# An antibody Fv against a Vibrio ProQ/FINO family protein

The surface covered by the binder combined helices with a neighbouring loop, and offered hydrophobic side chains alongside polar and acidic ones. It belonged to a ProQ/FINO family protein from Vibrio. The binder was an antibody Fv, made of heavy and light variable domains.

Target sequence: MSKTMKNKVTNVSNSEKSDGKYLLKEQDVITNSKRERIKAAVQTLRSLFTKLPLEVGTGKEVREILRSHGHSHRDSSNAIYRFTSSKAYLLAIINGTVRYNPDGTPGSKITKQHRNEALLRLKKLRTKTGSKNSSK

Starting binder: VH: QVQLQQSGAELMNPGASVKISCKSTGYNFLVYMIEWVKQRPGHGLEWMGEILPHNGKTNHNEKFKGKAIFTADASSNTAYMELSSLTSEDSAVYYCARNLYGYRSGFGYWGQGTLVTVSA VL: DVLMTQTPLSLPVSLGDQASISCRSSQTLLDSDGNNYLEWYLQKPGQSPKLLIYKASNRFSGVPDRVSGSGSGTDFTLKISRVEAEDLGVYYCFQTYSKPYTFGGGTKLEIK

Predicted structure:
């Protein structure tokens, strides 16, 4: 079963059965479509970039790669931010030794400063998502 | 270091088909577009189309739709172009090239070319 | 299709001369993102084309400073400030503004 995404679920915009509700549904569909586009771009990043973390200063190149894979400039920028801010990415910085260029070749060493920054960011994510027992 | 290695020269009969390979080394094959370019003697360079190895998506110059089929094999890091129903107009050197950043960014790396000769 | 017209077809020079090659497109190559999607390639006899310039003015890695690209819209120029033997060959402009991507006809840079 393939779900053909009816981008024109805005077809619901042709009905005036519930003015406020209908507009909210249309807005919700548009919001979900954007969310699904960005999620798809993040999935592209995960499938392409298995050697992590990526080299510093390569964001522009990674965005162009995402554009070649059919993602918009804005969705690509959003996806890169989400991807590099994820728990998995931060852990790759904390536990890794080198960064990788987008082409898969090894780059610079991960500095102690960048590792410490990633640790702090990971702690903020855990605090923001609610208290977990941090007894290890 | 990035390298694109193409298969060797081919001498073909009219009406036959030929498949040219382009093996990539030194980089993540899935990430970058592979471009195909034709060069006939005296006719300069002609863009034939491209393939994205990650998902197999292709874009063709309309002139070569039905003539050329692009495929990619991630397990061997190899892109292929198959030319069908060969005529003398298909006698050319064929290049594969890698896009720099995957999107309208220059063909930074080229294969050595594959000469296809279609005899009468 | 975007037509790419190069002039001259042949450019005889002496070593040390400045060389200038023109490329004109039948429509603008300047996109809404502010980039001109115009590239320059050099092909020496028996060799594959080599990227020199992308997005009109950016030198690819390893291209010497004496080679530069300029222009915008429909008119583009490749300049070589002091021609050396390694600069000889056929120069092609190429547009990636719209598909199908198209090459210019080439300009042969050769010794007088």
């Amino acid at each position: 079963m393939s779900k053909t995404m009816k981008n024109k679920v805005t077809n619901v915009s042709n009905s005036e059965k519930s003015d406020g509700k209908y507009l909210l549904k249309e807005q919700d569909v548009i919001t979900n479509s954007k969310r699904e586009r960005i999620k798809a771009a993040v999935q592209t990043l995960r499938s392409l970039f298995t050697k992590l973390p990526l080299e510093v200063g390569t964001g522009k190149e990674v965005r162009e790669i995402l554009r070649s894979h059919g993602h918009s400039h804005r969705d690509s920028s959003n996806a890169i931010y989400r991807f590099t801010s994820s728990k998995a990415y931060l852990l790759a910085i904390i536990n890794g030794t080198v960064r990788y260029n987008p082409d898969g070749t090894p780059g610079s060493k991960i500095t102690k400063q960048h590792r410490n920054e990633a640790l702090l960011r990971l702690k903020k994510l855990r605090t923001k998502t609610g208290s977990k027992n941090s007894s290890k | 270091q990035v390298q694109l290695q193409q298969s060797g020269a081919e001498l073909m009969n009219p009406g036959a088909s030929v498949k040219i390979s382009c093996k990539s080394t030194g980089y993540n094959f899935l990430v970058y577009m592979i471009e195909w370019v034709k060069q006939r003697p005296g006719h300069g360079l002609e863009w034939m189309g491209e393939i994205l190895p990650h998902n197999g998506k292709t874009n063709h110059n309309e002139k070569f739709k039905g003539k050329a089929i692009f495929t990619a094999d991630a397990s061997s890091n190899t892109a292929y172009m198959e030319l069908s129903s060969l005529t003398s107009e298909d006698s050319a050197v064929y290049y594969c090239a890698r896009n720099l950043y995957g999107y309208r960014s220059g063909f930074g790396y080229w294969g050595q070319g594959t000469l296809v000769t279609v005899s009468a | 299709d975007v037509l790419m017209t190069q002039t001259p077809l042949s450019l005889p020079v002496s070593l040390g001369d400045q060389a200038s090659i023109s490329c004109r497109s039948s429509q603008t190559l300047l996109d809404s993102d502010g980039n001109n999607y115009l590239e320059w390639y050099l092909q020496k006899p028996g060799q594959s084309p080599k990227l020199l310039i992308y997005k009109a003015s950016n030198r690819f890695s390893g291209v010497p400073d004496r080679v530069s690209g300029s222009g915008s819209g429909t008119d583009f120029t490749l300049k070589i400030s002091r021609v050396e033997a390694e600069d000889l060959g056929v120069y092609y402009c190429f547009q990636t503004y719209s598909k199908p991507y198209t090459f210019g006809g080439g300009t042969k840079l050769e010794i007088k």

Every structure and binding effect described here, however plausible, was a prediction rather than a measurement. Residues are numbered sequentially along each chain, not by an antibody scheme.

At the outset, heavy CDR-H1 lay across target L48, F49 and I65 and reached the loop carrying target D103. CDR-H2 met target S47, L48 and H69, while CDR-H3 followed the helix from target E61 to S68. Each candidate was made from, and compared with, the best design so far, called the parent.

## The heavy loops between target D103 and the helices

The predicted outcome of heavy Y27M for engagement of the target was a large loss. Heavy Y27, in CDR-H1, had rested against target D103, and with methionine there the complex could not be placed reliably. A flexible chain may have been a poor substitute for a broad, rigid ring, either against the target or in supporting CDR-H1 itself.

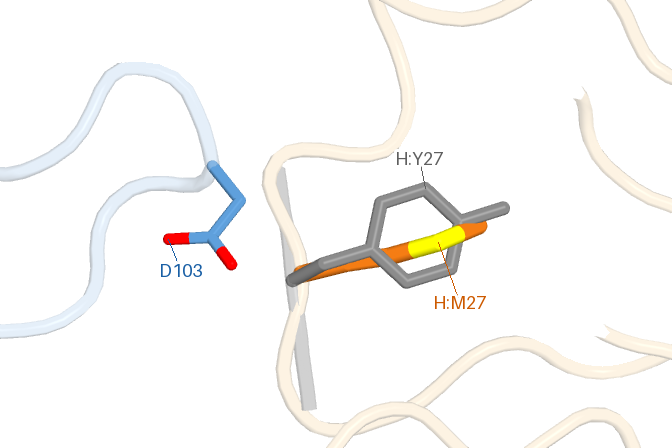
Heavy Y27M beside target D103, with the old side chain gray, the new one orange and target residues blue. These views use one predicted model apiece and draw its polar contacts as dashes; the text follows the consensus of the predictions, so the two can differ.

Next came heavy N28S+Y103S, with a large predicted improvement on the parent. In CDR-H1, heavy N28 had hydrogen-bonded to the backbone of target L48. Serine gave up that bond, kept the backbone-to-backbone bond with target D103, and added one from its side chain to the D103 backbone. In CDR-H3, heavy Y103 had leaned on target R67 and S68, whereas serine only brushed S68. Heavy Y32 also lost its hydrogen bond to target E61.

A short hydroxyl side chain plausibly suited the close approach to the target loop, but neither mutation was tested alone, so neither could take the credit. Both were carried forward in the new parent.

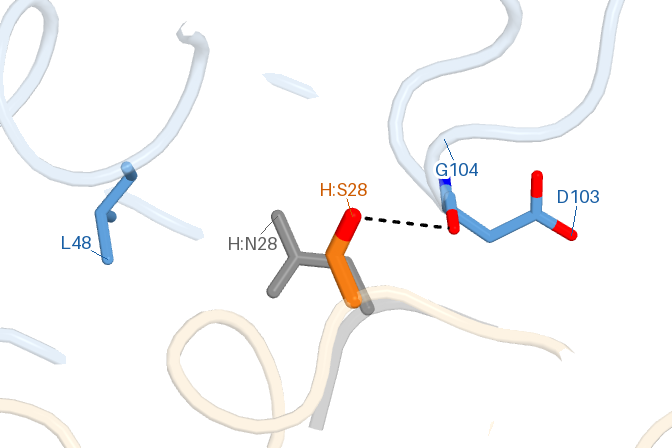
Heavy N28S with target L48, D103 and G104.

For heavy V31R+L100I, predicted affinity fell far below the parent's. Heavy V31, in CDR-H1, had nestled against target L48, F49 and I65, while heavy L100, in CDR-H3, had only grazed target E61. No dependable binding arrangement emerged for the candidate. A long, charged arginine seemed ill suited to that hydrophobic patch, although the isoleucine could have contributed.

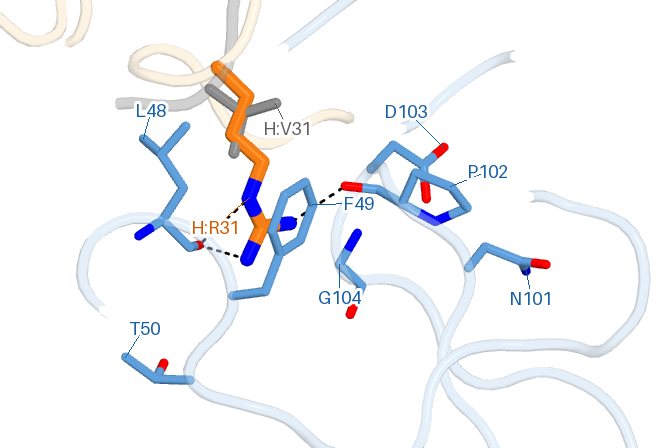
Heavy V31R with target L48, F49 and the loop from N101 to G104.

Another candidate carried heavy Y32L, and modelled binding declined sharply. The CDR-H1 tyrosine had contacted target I65 and D103 and hydrogen-bonded to the D103 backbone. Leucine kept only the I65 contact, and heavy S28 lost its side-chain bond to D103 as well. Heavy R98 gained a salt bridge with target D103 and heavy Y101 reached target E64, but these did not compensate. The tyrosine's reach and hydroxyl probably helped hold CDR-H1 against the target loop.

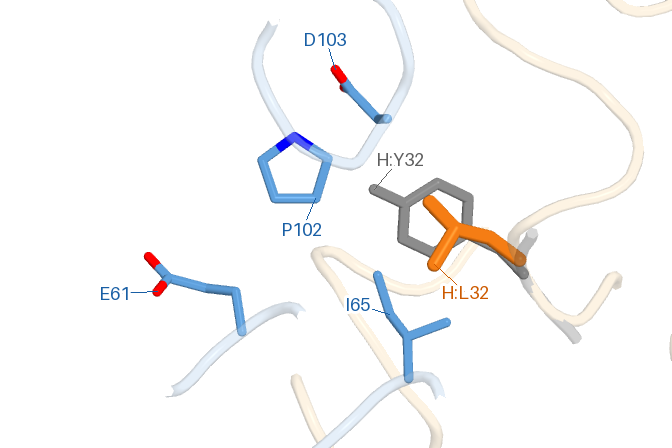
Heavy Y32L with target E61, I65, P102 and D103.

## The hydrophobic patch and its acidic borders

The binder bearing heavy V31I+Y101K was predicted to underperform the parent. Isoleucine preserved valine's contacts with target L48, F49 and I65, and its backbone gained a hydrogen bond to target H69. In CDR-H3, lysine lay against target E61 as tyrosine had, but formed no salt bridge despite its positive charge. The contacts did not explain the loss, and it could not be assigned to either mutation.

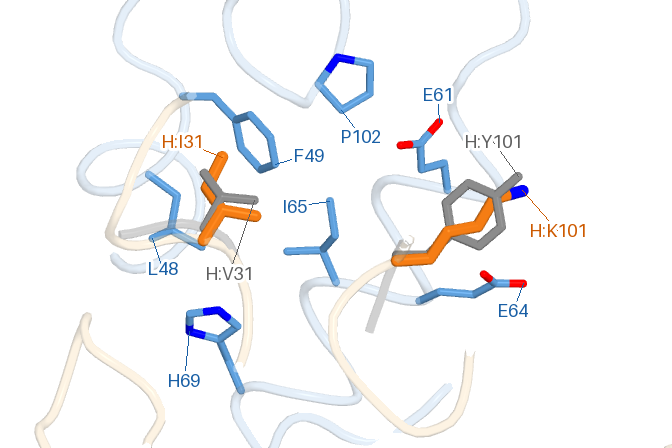
Heavy V31I+Y101K with target L48, F49, E61, E64, I65 and H69.

Following heavy G102E, the complex showed severely impaired binding in the prediction. This CDR-H3 glycine had made only slight contact with target E64 and S68, yet its replacement left the binder's position uncertain. Glutamate would bring bulk and negative charge close to E64. Glycine also permits backbone shapes that other residues resist, so crowding, repulsion or loop strain could each have been responsible.

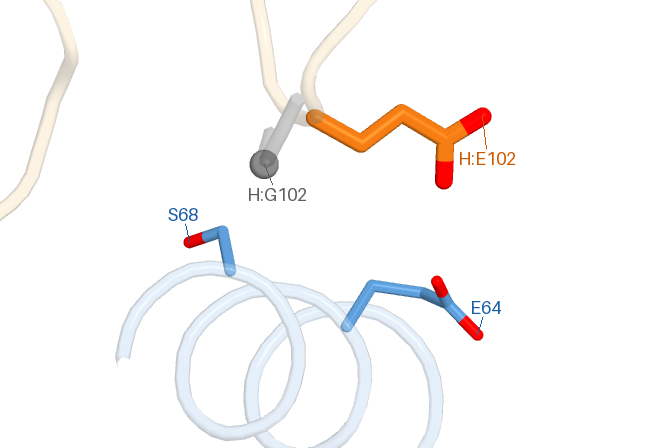
Heavy G102E with target E64 and S68.

The computed outcome of heavy Y27E was a large loss of target engagement. The ring that had lain against target D103 was gone, and no trustworthy complex was obtained. Repulsion between glutamate and aspartate was possible, but neutral methionine had also fared badly here. Loss of the tyrosine itself was the simpler explanation for both results.

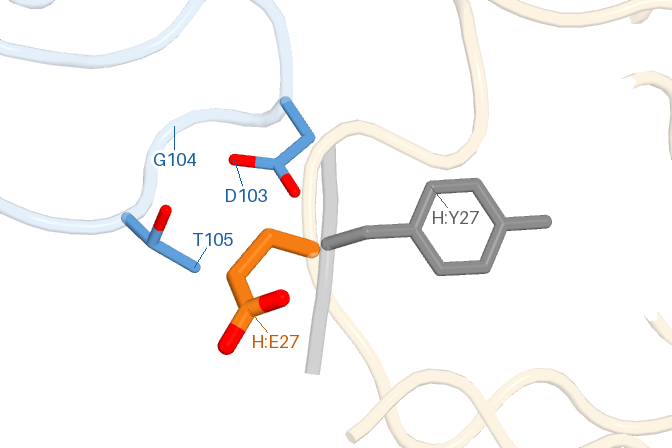
Heavy Y27E with target D103, G104 and T105.

With heavy V31P, predicted binding was about level with the parent's. Proline maintained contact with target L48 and I65 but no longer reached F49. Being compact and nonpolar like valine, it apparently filled enough of the same space, and the F49 contact seemed dispensable in this candidate. The parent kept its valine.

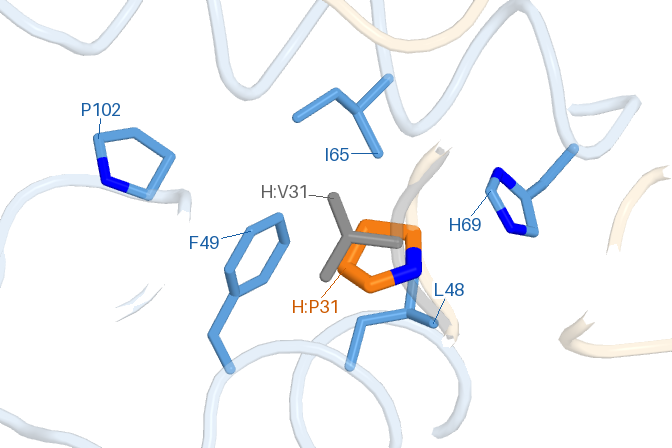
Heavy V31P with target L48, F49, I65, H69 and P102.

For heavy S28M+L100V, computed affinity dropped steeply relative to the parent. Methionine retained the backbone-to-backbone bond with target D103 and lay against D103 and G104, but could not reproduce serine's side-chain hydrogen bond. Valine at heavy 100 skimmed target E61, much as leucine had. Trading a polar bond for nonpolar contact with the loop was a plausible cost, although an effect of valine on the shape of CDR-H3 could not be excluded.

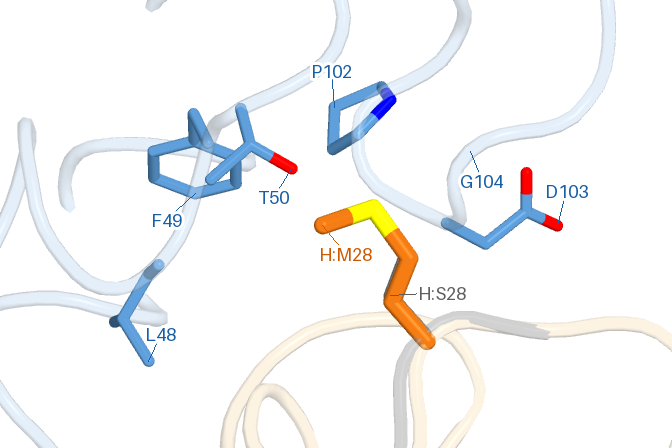
Heavy S28M with target L48, F49, P102, D103 and G104.

The mutation heavy Y32I was then made, and predicted binding declined steeply. The binder shifted on the target. Isoleucine touched target D103, but lost tyrosine's contact with I65 and its hydrogen bond to the D103 backbone. As with leucine, heavy S28 lost its side-chain bond, while heavy R98 paired with target D103 and heavy Y101 met target E64. Both aliphatic replacements thus suggested that a salt bridge to D103 was no substitute for hydrogen bonds to its backbone.

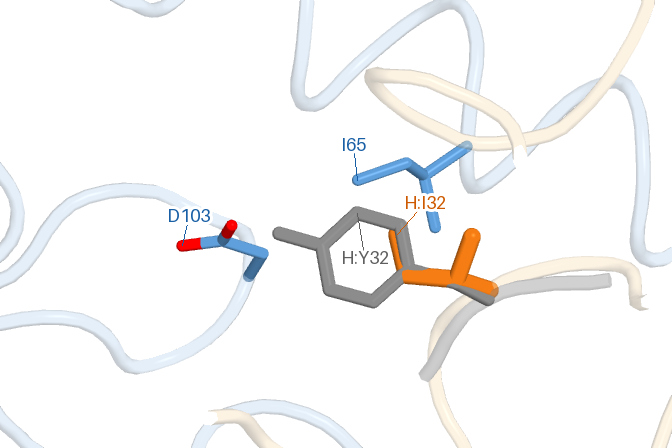
Heavy Y32I with target I65 and D103, the old binder laid onto the new pose.

## Along the helix from target E61 to H69

The binder bearing heavy Y101R outperformed the parent in the prediction. Tyrosine had rested against target E61. Arginine kept that contact, extended to target E64 and formed a salt bridge with it. Lysine had made no such bridge in its paired candidate, which suggested that arginine's reach and broad guanidinium group mattered as well as its charge. This candidate became the parent.

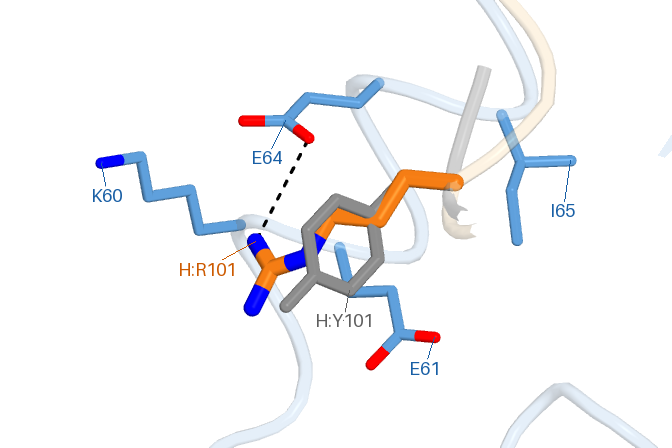
Heavy Y101R with target K60, E61, E64 and I65.

Following heavy Y32S+R101Y, modelled binding was greatly impaired. The mutations removed the tyrosine bonded to the target D103 backbone and the arginine paired with target E64, and no reliable placement was found. Reversing Y101R presumably surrendered its gain. However, the previous parent had given a defined complex with heavy Y101 and differed from this candidate only at heavy 32. That implicated serine, whose hydroxyl probably sat on too short a side chain to replace tyrosine's.

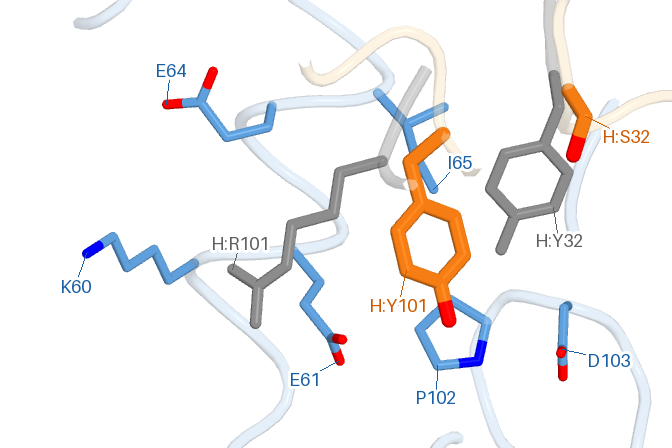
Heavy Y32S+R101Y with target E61, E64, I65, P102 and D103.

The predicted outcome of heavy V31F for engagement was a large loss. Valine had fitted against target L48, F49 and I65, whereas phenylalanine left the complex without a credible arrangement. Since proline had been tolerated, the likely problem was size: a hydrophobic patch need not have room for an aromatic ring.

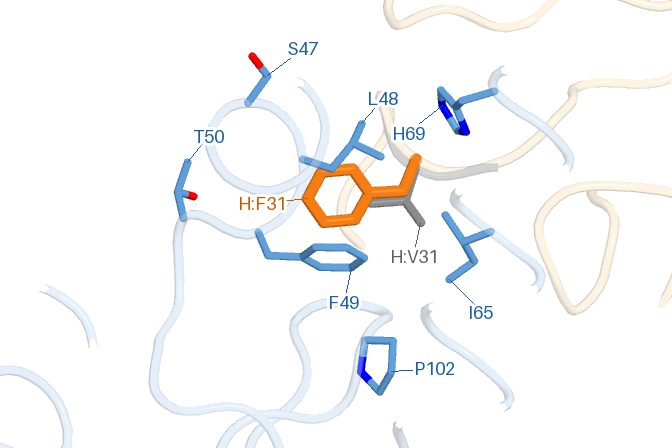
Heavy V31F, laid onto the earlier design's pose, with target L48, F49, I65 and H69.

Next came heavy L52N, with a predicted improvement on the parent. In CDR-H2, leucine had simply lain against target H69, whereas asparagine hydrogen-bonded to it. The backbone of heavy V31 also gained a bond to H69, while heavy Y32 lost contact with target I65. Histidine's ring can donate or accept hydrogen bonds, so an amide of about leucine's size plausibly made a better partner. The mutation was carried forward.

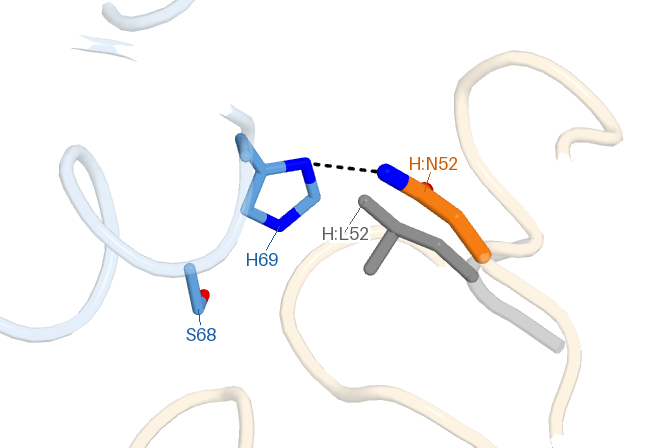
Heavy L52N with target S68 and H69.

## The assembled interface

The best design overall carried heavy N28S+L52N+Y101R+Y103S and was predicted to bind far better than the starting binder, with a well-defined interface. Beyond the contacts already described, heavy M33 lay against target S68 and H69, and heavy H54 against target T44, S47, L48 and H69. Light K55, in CDR-L2, also formed a salt bridge with target E64.

Final binder: VH: QVQLQQSGAELMNPGASVKISCKSTGYSFLVYMIEWVKQRPGHGLEWMGEINPHNGKTNHNEKFKGKAIFTADASSNTAYMELSSLTSEDSAVYYCARNLRGSRSGFGYWGQGTLVTVSA VL: DVLMTQTPLSLPVSLGDQASISCRSSQTLLDSDGNNYLEWYLQKPGQSPKLLIYKASNRFSGVPDRVSGSGSGTDFTLKISRVEAEDLGVYYCFQTYSKPYTFGGGTKLEIK

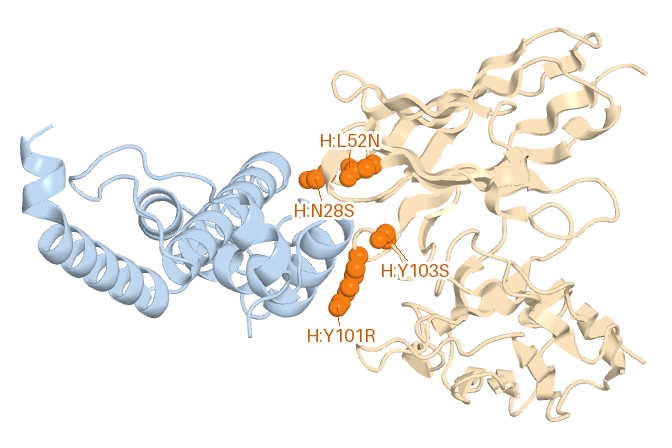
The whole final complex, with the target pale blue, the binder pale orange and side chains that differ from the start as orange spheres.

## What this target wanted from a binder

At the target D103 loop, the predictions favored tyrosine at heavy 27 and hydrogen bonds to the target backbone from tyrosine at heavy 32 and serine at heavy 28. The evidence for that serine came only from paired mutations, as did that for serine at heavy 103. Over target L48, F49 and I65, they favored a compact nonpolar residue at heavy 31, valine or proline. Along the helix, they favored arginine at heavy 101 for target E64 and asparagine at heavy 52 for target H69.

The predictions argued against replacing either CDR-H1 tyrosine, putting a bulky side chain at heavy 31, or exchanging glycine at heavy 102 for an acid. Heavy 100 was never changed alone, and no candidate gave a reason to abandon its leucine.